# Mutating a minibinder against dTTP/UTP pyrophosphatase

The target is a dTTP/UTP pyrophosphatase from unclassified Candidatus Dadabacteria.

Target sequence: MNYRIVLASSSPRRRELLSTLGLGFDVIHPSSDETVSGNETPEDFVLRVSAEKASSVSRTLGEGVVVIGADTVVVVDGEILGKPRDPEDASSMLRKLSGKEHHVYTAFSIVRPKNEILHSEIVDTSVRVKPLAASEIEGYIKTGEPMDKAGAYGIQGIGAFMVGGFEGSYSNVVGLPVEELLAALKKLGIV

Starting minibinder: MKRKYEFTDEQILRRILKSFEKMLEKKPPEDYEILLEILEAIAKRFGPHWEEIKEEFLKELKR

A model of the two together, with the target as the first chain:
């Protein structure tokens, strides 16, 4: 049976990443509660939000449709860094990342109607950031590139300058671990 | 299995220059000064090669 695939995302990067798999899909913007609960680990949080995003869209759709939701967090010294609210917040995040190793967790969930979770998976990549001078932080923020990215940086563009290296998945750091996603879709018989 | 990756200076520079070209296509005059500030802020990574890189970037801007 061929499924209609829907990406529940507002992220242009995830749309671009999914398109690299050569699959047809539609995009519908999701909703979710992105507030961290008191006992929730970063891993539990990102898994939950990925599923909530997929489910929020799946509720509006009929049979024969699978919905992919995803969420990404950056974790440094046990602290979750989301998307910066403003440039000052971006500066604070970049200072926390400077000269340290952090983790990028991306989770994805594959859901079908009636909110049946077919698969949920989390992917961890460790990333090293070089020590950052204040001028580098300020200059990078002026590009606008940080503002739509967890942890206030991305590796696809200008932010590559700060990455000393990483261990894991490039597409995970960008926002959607496409190799793992494709494997899951194949295992489920969706593709 | 996790693989280790390192960007080369050339890979980083290409990503930076491509991003700057896109920014200039949208807002050339004002973003030019901002772009130079960003390049100066990042220049320490490239050391003595910076002046050559800056000259090449400025040539691309004038196209």
């Amino acid at each position: 049976m061929n499924y209609r695939i829907v990406l529940a995302s507002s992220s242009p990067r995830r749309r671009e990443l999914l398109s690299t798999l050569g699959l047809g899909f539609d995009v519908i913007h999701p909703s979710s509660d992105e507030t961290v609960s008191g006992n929730e680990t970063p891993e539990d949080f990102v898994l939950r939000v990925s599923a909530e995003k997929a489910s929020s869209v799946s509720r509006t759709l009929g049979e024969g449709v699978v919905v992919i939701g995803a969420d990404t967090v950056v974790v440094v010294d046990g602290e979750i860094l989301g998307k910066p609210r403003d440039p000052e917040d971006a500066s604070s995040m970049l200072r926390k990342l400077s000269g340290k190793e952090h983790h990028v967790y991306t989770a994805f969930s594959i859901v079908r109607p009636k909110n049946e979770i077919l698969h949920s998976e989390i992917v961890d990549t460790s990333v090293r950031v070089k020590p950052l001078a204040a001028s580098e932080i300020e200059g990078y923020i002026k590009t606008g590139e940080p503002m739509d990215k967890a942890g206030a940086y991305g590796i696809q563009g200008i932010g590559a300058f700060m990455v000393g290296g990483f261990e894991g998945s490039y597409s995970n750091v960008v926002g959607l671990p496409v190799e793992e996603l494709l494997a899951a879709l194949k295992k489920l018989g969706i593709v | 299995m996790k693989r280790k990756y390192e960007f080369t200076d050339e890979q980083i520079l290409r990503r930076i220059l491509k991003s700057f070209e896109k920014m200039l296509e949208k807002k050339p005059p004002e973003d030019y000064e901002i772009l130079l500030e960003i390049l100066e802020a990042i220049a320490k990574r490239f050391g003595p090669h910076w002046e050559e890189i800056k000259e090449e970037f400025l040539k691309e801007l004038k196209r």

All structures and binding outcomes here are computer predictions, and none has been measured experimentally.

## 1. M23N

M23N is expected to hurt binding. Met23, in the binder's first helix, only grazes the target's Thr143 and Ile158, and with asparagine there the binder has no reliable placement. A short polar amide may be a poor neighbor for the nonpolar Ile158. The starting design remains the running best.

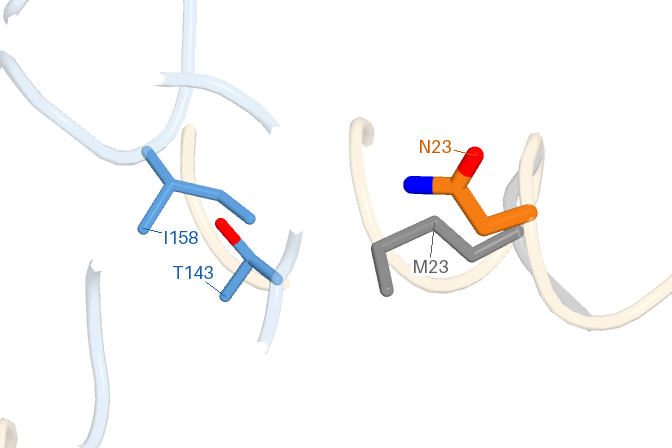
M23N near the target's Thr143 and Ile158, with the old side chain gray, the new one orange and target residues blue. Throughout, dashed lines are the polar contacts of just the one model drawn; the text follows the consensus of the predictions, so the two can differ.

## 2. Y5H and A41I

Together, Y5H and A41I are expected to help, and this mutant becomes the running best. In the binder's N-terminal loop, His5 keeps tyrosine's packing and backbone-to-backbone hydrogen bond with the target's Phe166, and adds a hydrogen bond to the Gly168 backbone. In the second helix, Ala41 packs against the target's Ser135, while the larger Ile41 also reaches Glu136.

Elsewhere, binder Lys2 gains packing on target Asp124, and binder Lys4 forms a salt bridge with Glu167. Binder Arg15 gains packing on the target's Tyr170 but loses a hydrogen bond to its Ile155 backbone. Because the mutations arrive together, neither can be credited alone.

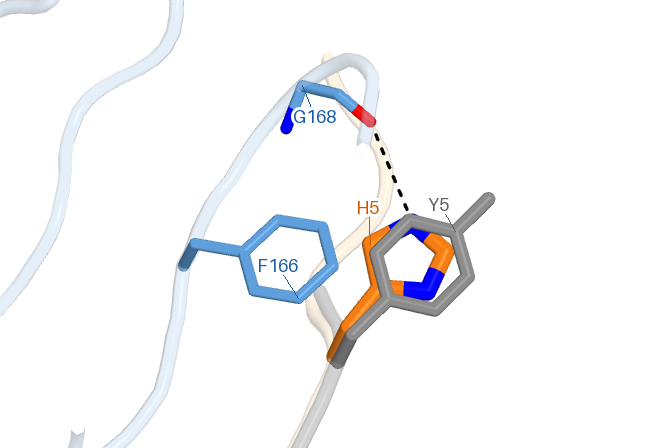
Y5H beside the target's Phe166 and Gly168.

## 3. K44L

The K44L mutation is expected to hurt. Lys44, in the binder's second helix, has no lasting contact with the target, yet the leucine mutant cannot be placed with confidence. The contacts do not explain this loss.

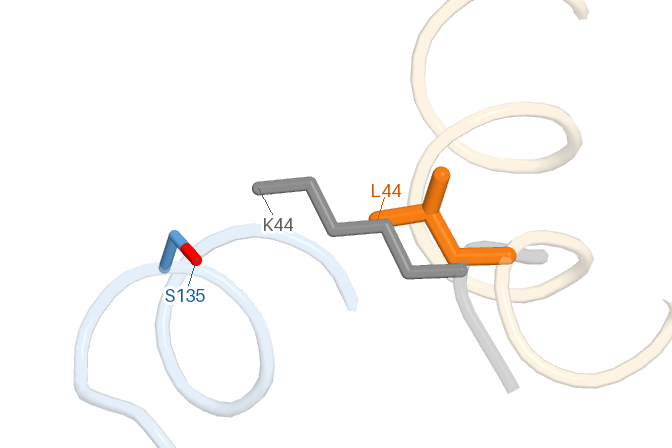
K44L with the target's Ser135.

## 4. F20N

F20N is expected to hurt badly. The ring of Phe20, in the binder's first helix, rests against the target's Ile158. Asparagine is smaller and polar, so it probably cannot cover that hydrophobic side chain, and no dependable binding arrangement emerges.

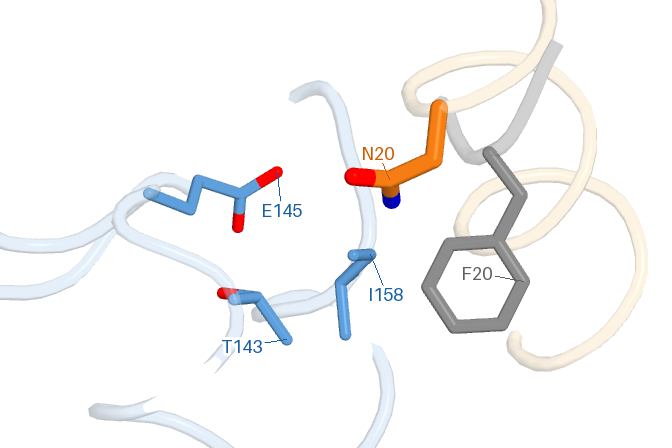
F20N, overlaid on the earlier design's pose, with the target's Thr143, Glu145 and Ile158.

## 5. I42N

A large loss of binding is expected from I42N. Ile42, in the binder's second helix, packs against the target's Phe161, whereas the mutant's position on the target is uncertain. Burying an amide against an aromatic ring likely costs hydrogen bonds to water while giving up good nonpolar contact.

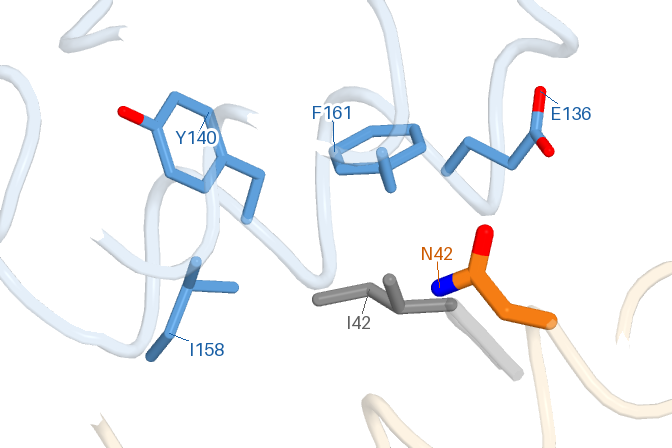
I42N among the target's Glu136, Tyr140, Ile158 and Phe161.

## 6. R45Y

R45Y is expected to hurt considerably. From the binder's second helix, Arg45 hydrogen-bonds to the backbone of the target's Phe161. Tyrosine can also donate a hydrogen bond, but its rigid, uncharged ring seems unable to stand in for arginine's flexible, charged side chain. The mutant finds no convincing fit.

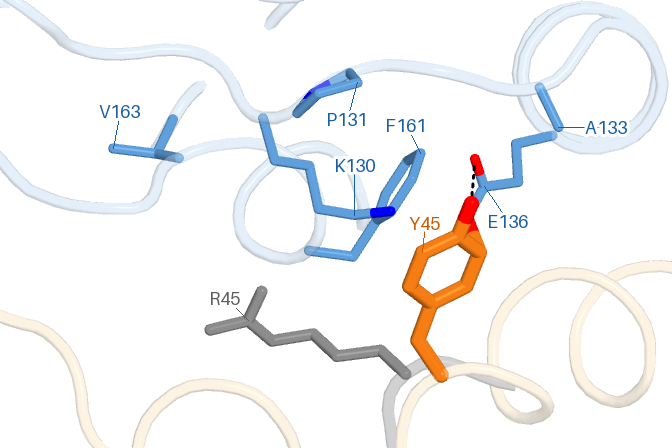
R45Y with the target's Lys130, Pro131, Ala133, Glu136, Phe161 and Val163.

## 7. R15V

With R15V, the change is expected to hurt. Arg15, in the binder's first helix, lies against the target's Gly157, Ala160 and Tyr170 and hydrogen-bonds to that tyrosine. Valine lacks both the reach and the polar tip, which may be why the modelled complex becomes unreliable.

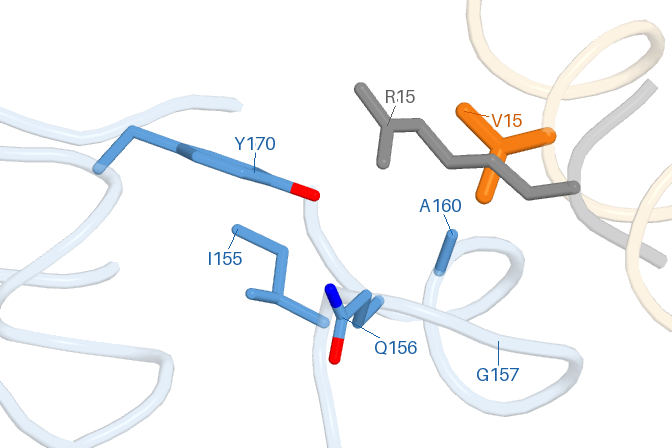
R15V near the target's Ile155, Gln156, Gly157, Ala160 and Tyr170.

## 8. F7T and S19G

The pair F7T and S19G is expected to hurt, and leaves the binder's placement unresolved. Phe7, in the binder's N-terminal loop, nestles against the target's Ile155, Phe166 and Tyr170, while Ser19 in the first helix touches target Ile158. Threonine removes the ring, and glycine removes a side chain and may loosen the helix. Either mutation could be responsible.

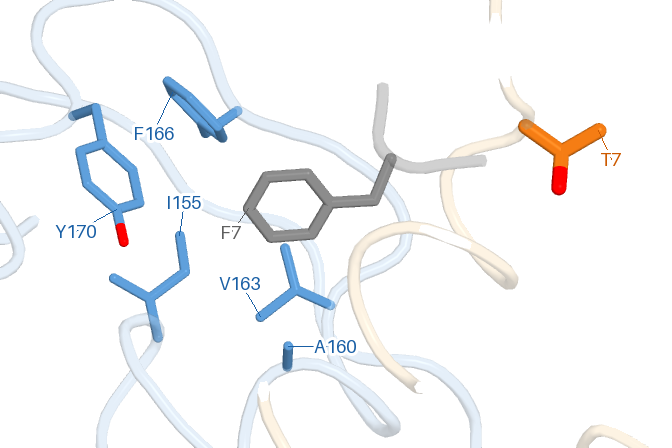
F7T, overlaid on the earlier design's pose, with the target's Ile155, Ala160, Val163, Phe166 and Tyr170.

## 9. F7S

On its own, F7S is expected to hurt severely. The binder's Phe7 covers a largely hydrophobic patch formed by the target's Ile155, Phe166 and Tyr170. A tiny, polar serine would presumably leave most of it bare, and the mutant has no well-defined pose.

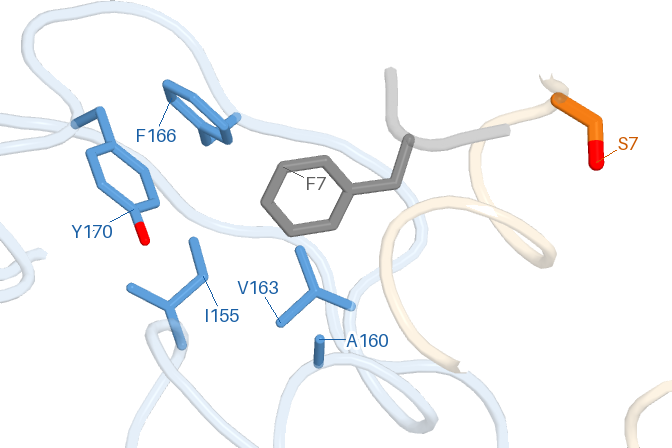
F7S, superimposed on the earlier design's pose, with the target's Ile155, Ala160, Val163, Phe166 and Tyr170.

## 10. R45V

R45V is expected to hurt a great deal. Valine's side chain cannot make the hydrogen bond that binder Arg45 offers the target's Phe161 backbone, and the complex is again uncertain. Since a large ring and a small hydrocarbon both fare poorly, this position probably depends on arginine's reach and charged tip.

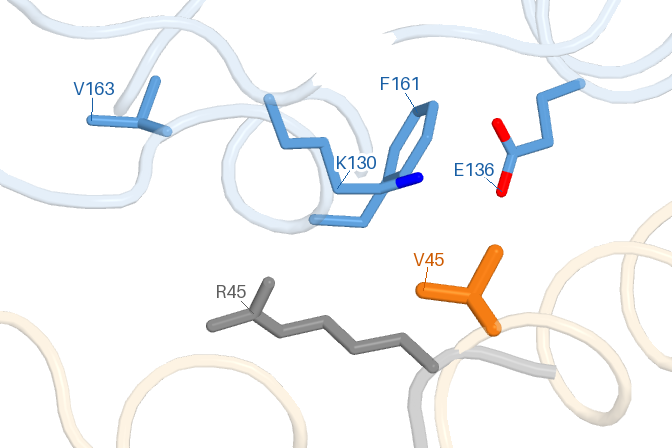
R45V with the target's Lys130, Glu136, Phe161 and Val163.

## 11. F7Q

F7Q is expected to hurt binding. Glutamine is longer than serine, but it presents a polar amide where the binder's Phe7 meets the target's Ile155, Phe166 and Tyr170. No trustworthy fit results, suggesting that length alone cannot replace the ring.

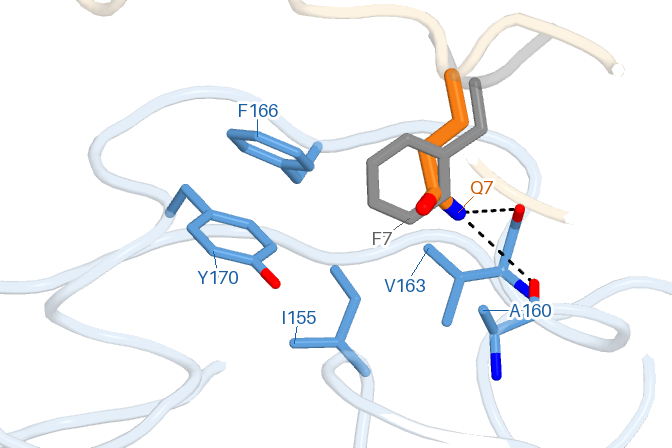
F7Q among the target's Ile155, Ala160, Val163, Phe166 and Tyr170.

## 12. I41N

The I41N mutant is expected to bind less well. Binder Ile41 leans on the target's Ser135 and Glu136, and asparagine leaves the pose in doubt. Although both target residues are polar, isoleucine's hydrocarbon bulk apparently suits this spot better than an amide. Asparagine's weak tendency to form helices could also contribute.

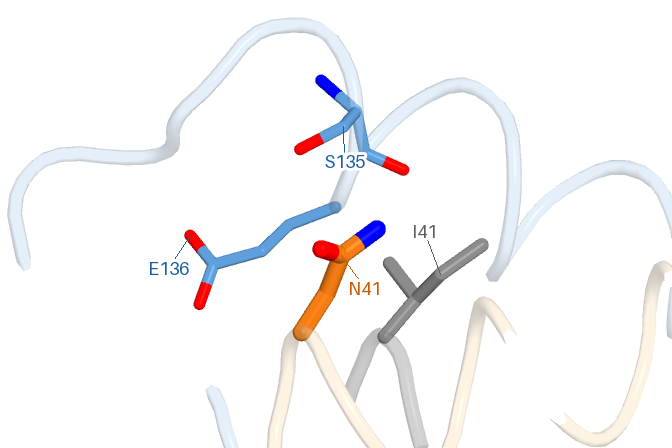
I41N beside the target's Ser135 and Glu136.

## 13. K2S and R15I

Combining K2S with R15I is expected to hurt. Lys2, in the binder's N-terminal loop, forms a salt bridge with the target's Asp124, hydrogen-bonds to its backbone, and packs against it, Glu167 and Gly168. Serine gives up that positive charge, while isoleucine cannot reproduce binder Arg15's hydrogen bond to target Tyr170. The mutant has no clear placement. This agrees with R15V, but the cost of K2S alone is unknown.

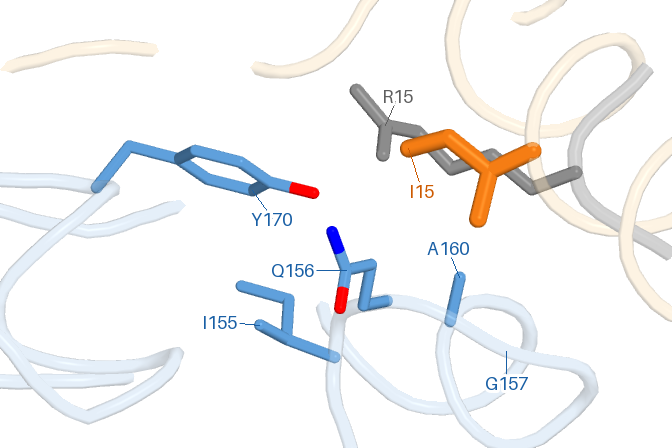
R15I near the target's Ile155, Gln156, Gly157, Ala160 and Tyr170.

## 14. F7L

F7L is expected to hurt. Leucine keeps the binder's position 7 hydrophobic, yet the model cannot settle the mutant onto the target. The patch of Ile155, Phe166 and Tyr170 on the target seems to prefer a broad, flat ring to a branched chain.

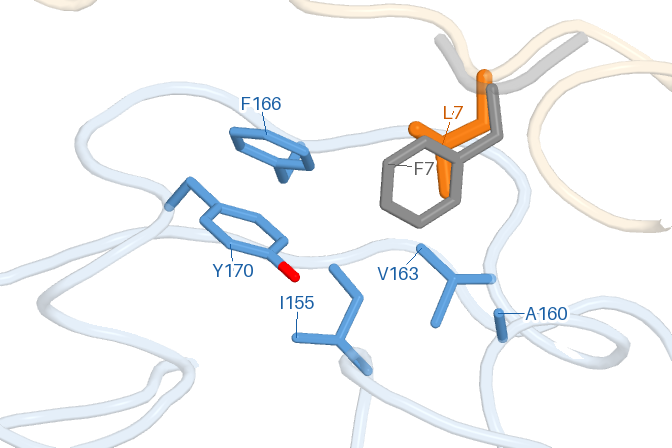
F7L among the target's Ile155, Ala160, Val163, Phe166 and Tyr170.

## 15. M1L

M1L is expected to help, and joins Y5H and A41I in the running best. Neither methionine nor leucine at the binder's N-terminus holds a steady contact with the target, so the differences lie elsewhere.

Binder Arg45 gains a salt bridge to target Glu136 and a hydrogen bond to the Pro131 backbone. Binder Arg15 recovers its hydrogen bond to the target's Ile155 backbone but stops packing on Ala160 and Tyr170, and binder Ile12 loses its contact with target Phe161. The new polar contacts may account for the gain, though how the mutation brings them about is unclear.

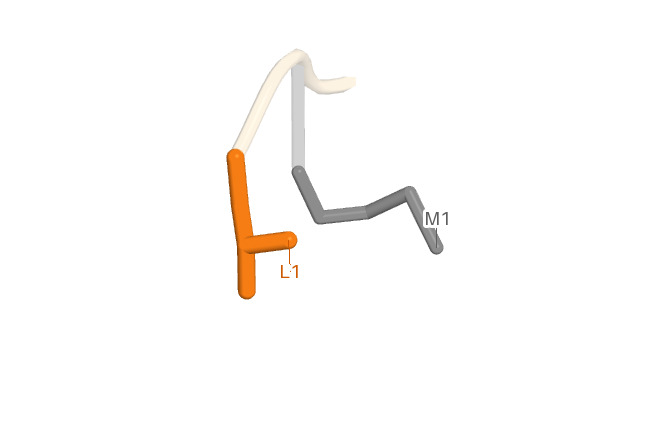
M1L, with no target residue close enough to be drawn.

## 16. F7M

F7M is expected to hurt markedly. Methionine is nonpolar and flexible, but with it replacing the binder ring that contacts the target's Ile155, Phe166 and Tyr170, no credible complex is predicted. As with leucine, hydrophobicity alone appears insufficient, which points to aromatic shape as the important feature.

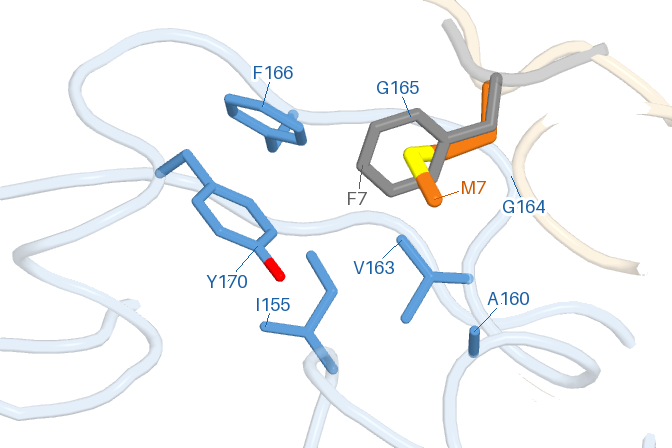
F7M with the target's Ile155, Ala160, Val163, Gly164, Gly165, Phe166 and Tyr170.

## 17. I34E

I34E is expected to help and is carried into the running best. Ile34, in the binder's second helix, makes no consistent target contact, whereas Glu34 just brushes the target's Lys142. Attraction between the opposite charges is a plausible reason, although no salt bridge is seen. Binder Ile12 also regains its packing against target Phe161.

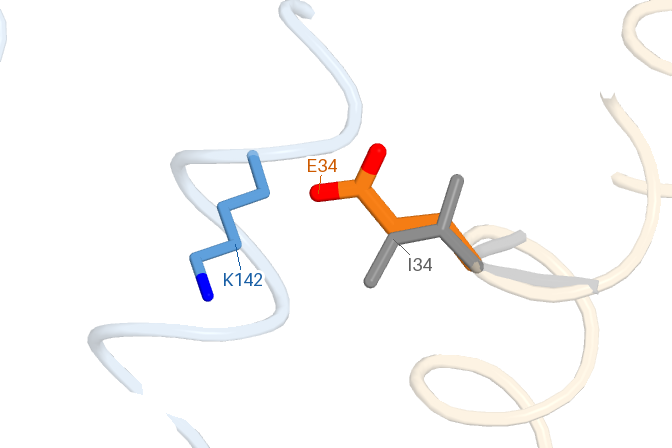
I34E near the target's Lys142.

## 18. I41S and I42T

Made together, I41S and I42T are expected to hurt greatly. In the binder's second helix, Ile41 packs against the target's Ser135 and Glu136, and Ile42 against its Tyr140 and Phe161. Smaller hydroxyl-bearing residues probably strip away much of this packing, and the binder can no longer be placed reliably. Their separate effects are unknown, but the result echoes both earlier asparagine mutants at these positions.

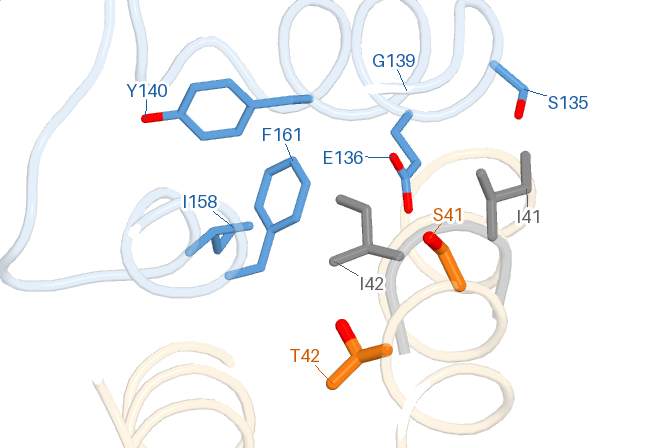
I41S and I42T, overlaid on the earlier design's pose, with the target's Ser135, Glu136, Gly139, Tyr140, Ile158 and Phe161.

## What this target wants from a binder

The best design carries M1L, Y5H, I34E and A41I. It is expected to bind far better than the starting design, and its interface is modelled with confidence.

Best design: LKRKHEFTDEQILRRILKSFEKMLEKKPPEDYEELLEILEIIAKRFGPHWEEIKEEFLKELKR

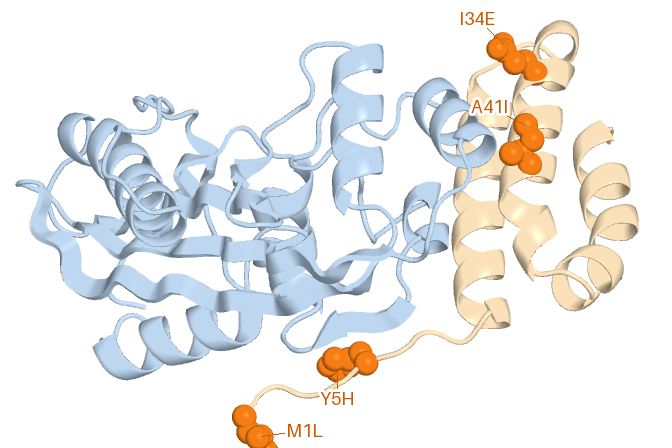
The whole final complex, with the target pale blue, the binder pale orange and the side chains that differ from the start as orange spheres.

The predictions favor hydrophobic cover for the target's Ile158 and Phe161. Binder Phe20 and Ile42 supply it, alongside Ile12, Ile16, Met23 and Phe46, while Ile41 packs on the target helix at Ser135 and Glu136. At binder position 7, phenylalanine beats every replacement tried against the target's Ile155, Phe166 and Tyr170, though other aromatics are untested.

They also favor keeping both interface arginines. Binder Arg15 hydrogen-bonds to the target's Tyr170 and Ile155 backbone, and binder Arg45 reaches its Glu136 and Pro131 backbone, despite lying near the like-charged Lys130.

In the favored design, the binder's N-terminal loop pairs its backbone with the target's Phe166 and Gly168, with His5 adding a side-chain hydrogen bond. Binder Lys2, Lys4 and Glu6 form salt bridges with target Asp124, Glu167 and Arg128, respectively, although their individual worth is untested. Glutamate at binder position 34, near target Lys142, is also preferred, as are Leu1 and Lys44 for reasons the contacts leave open.

The predictions argue against small polar residues at binder positions 20, 23, 41 and 42, non-aromatic residues at 7, and uncharged replacements for Arg15 or Arg45.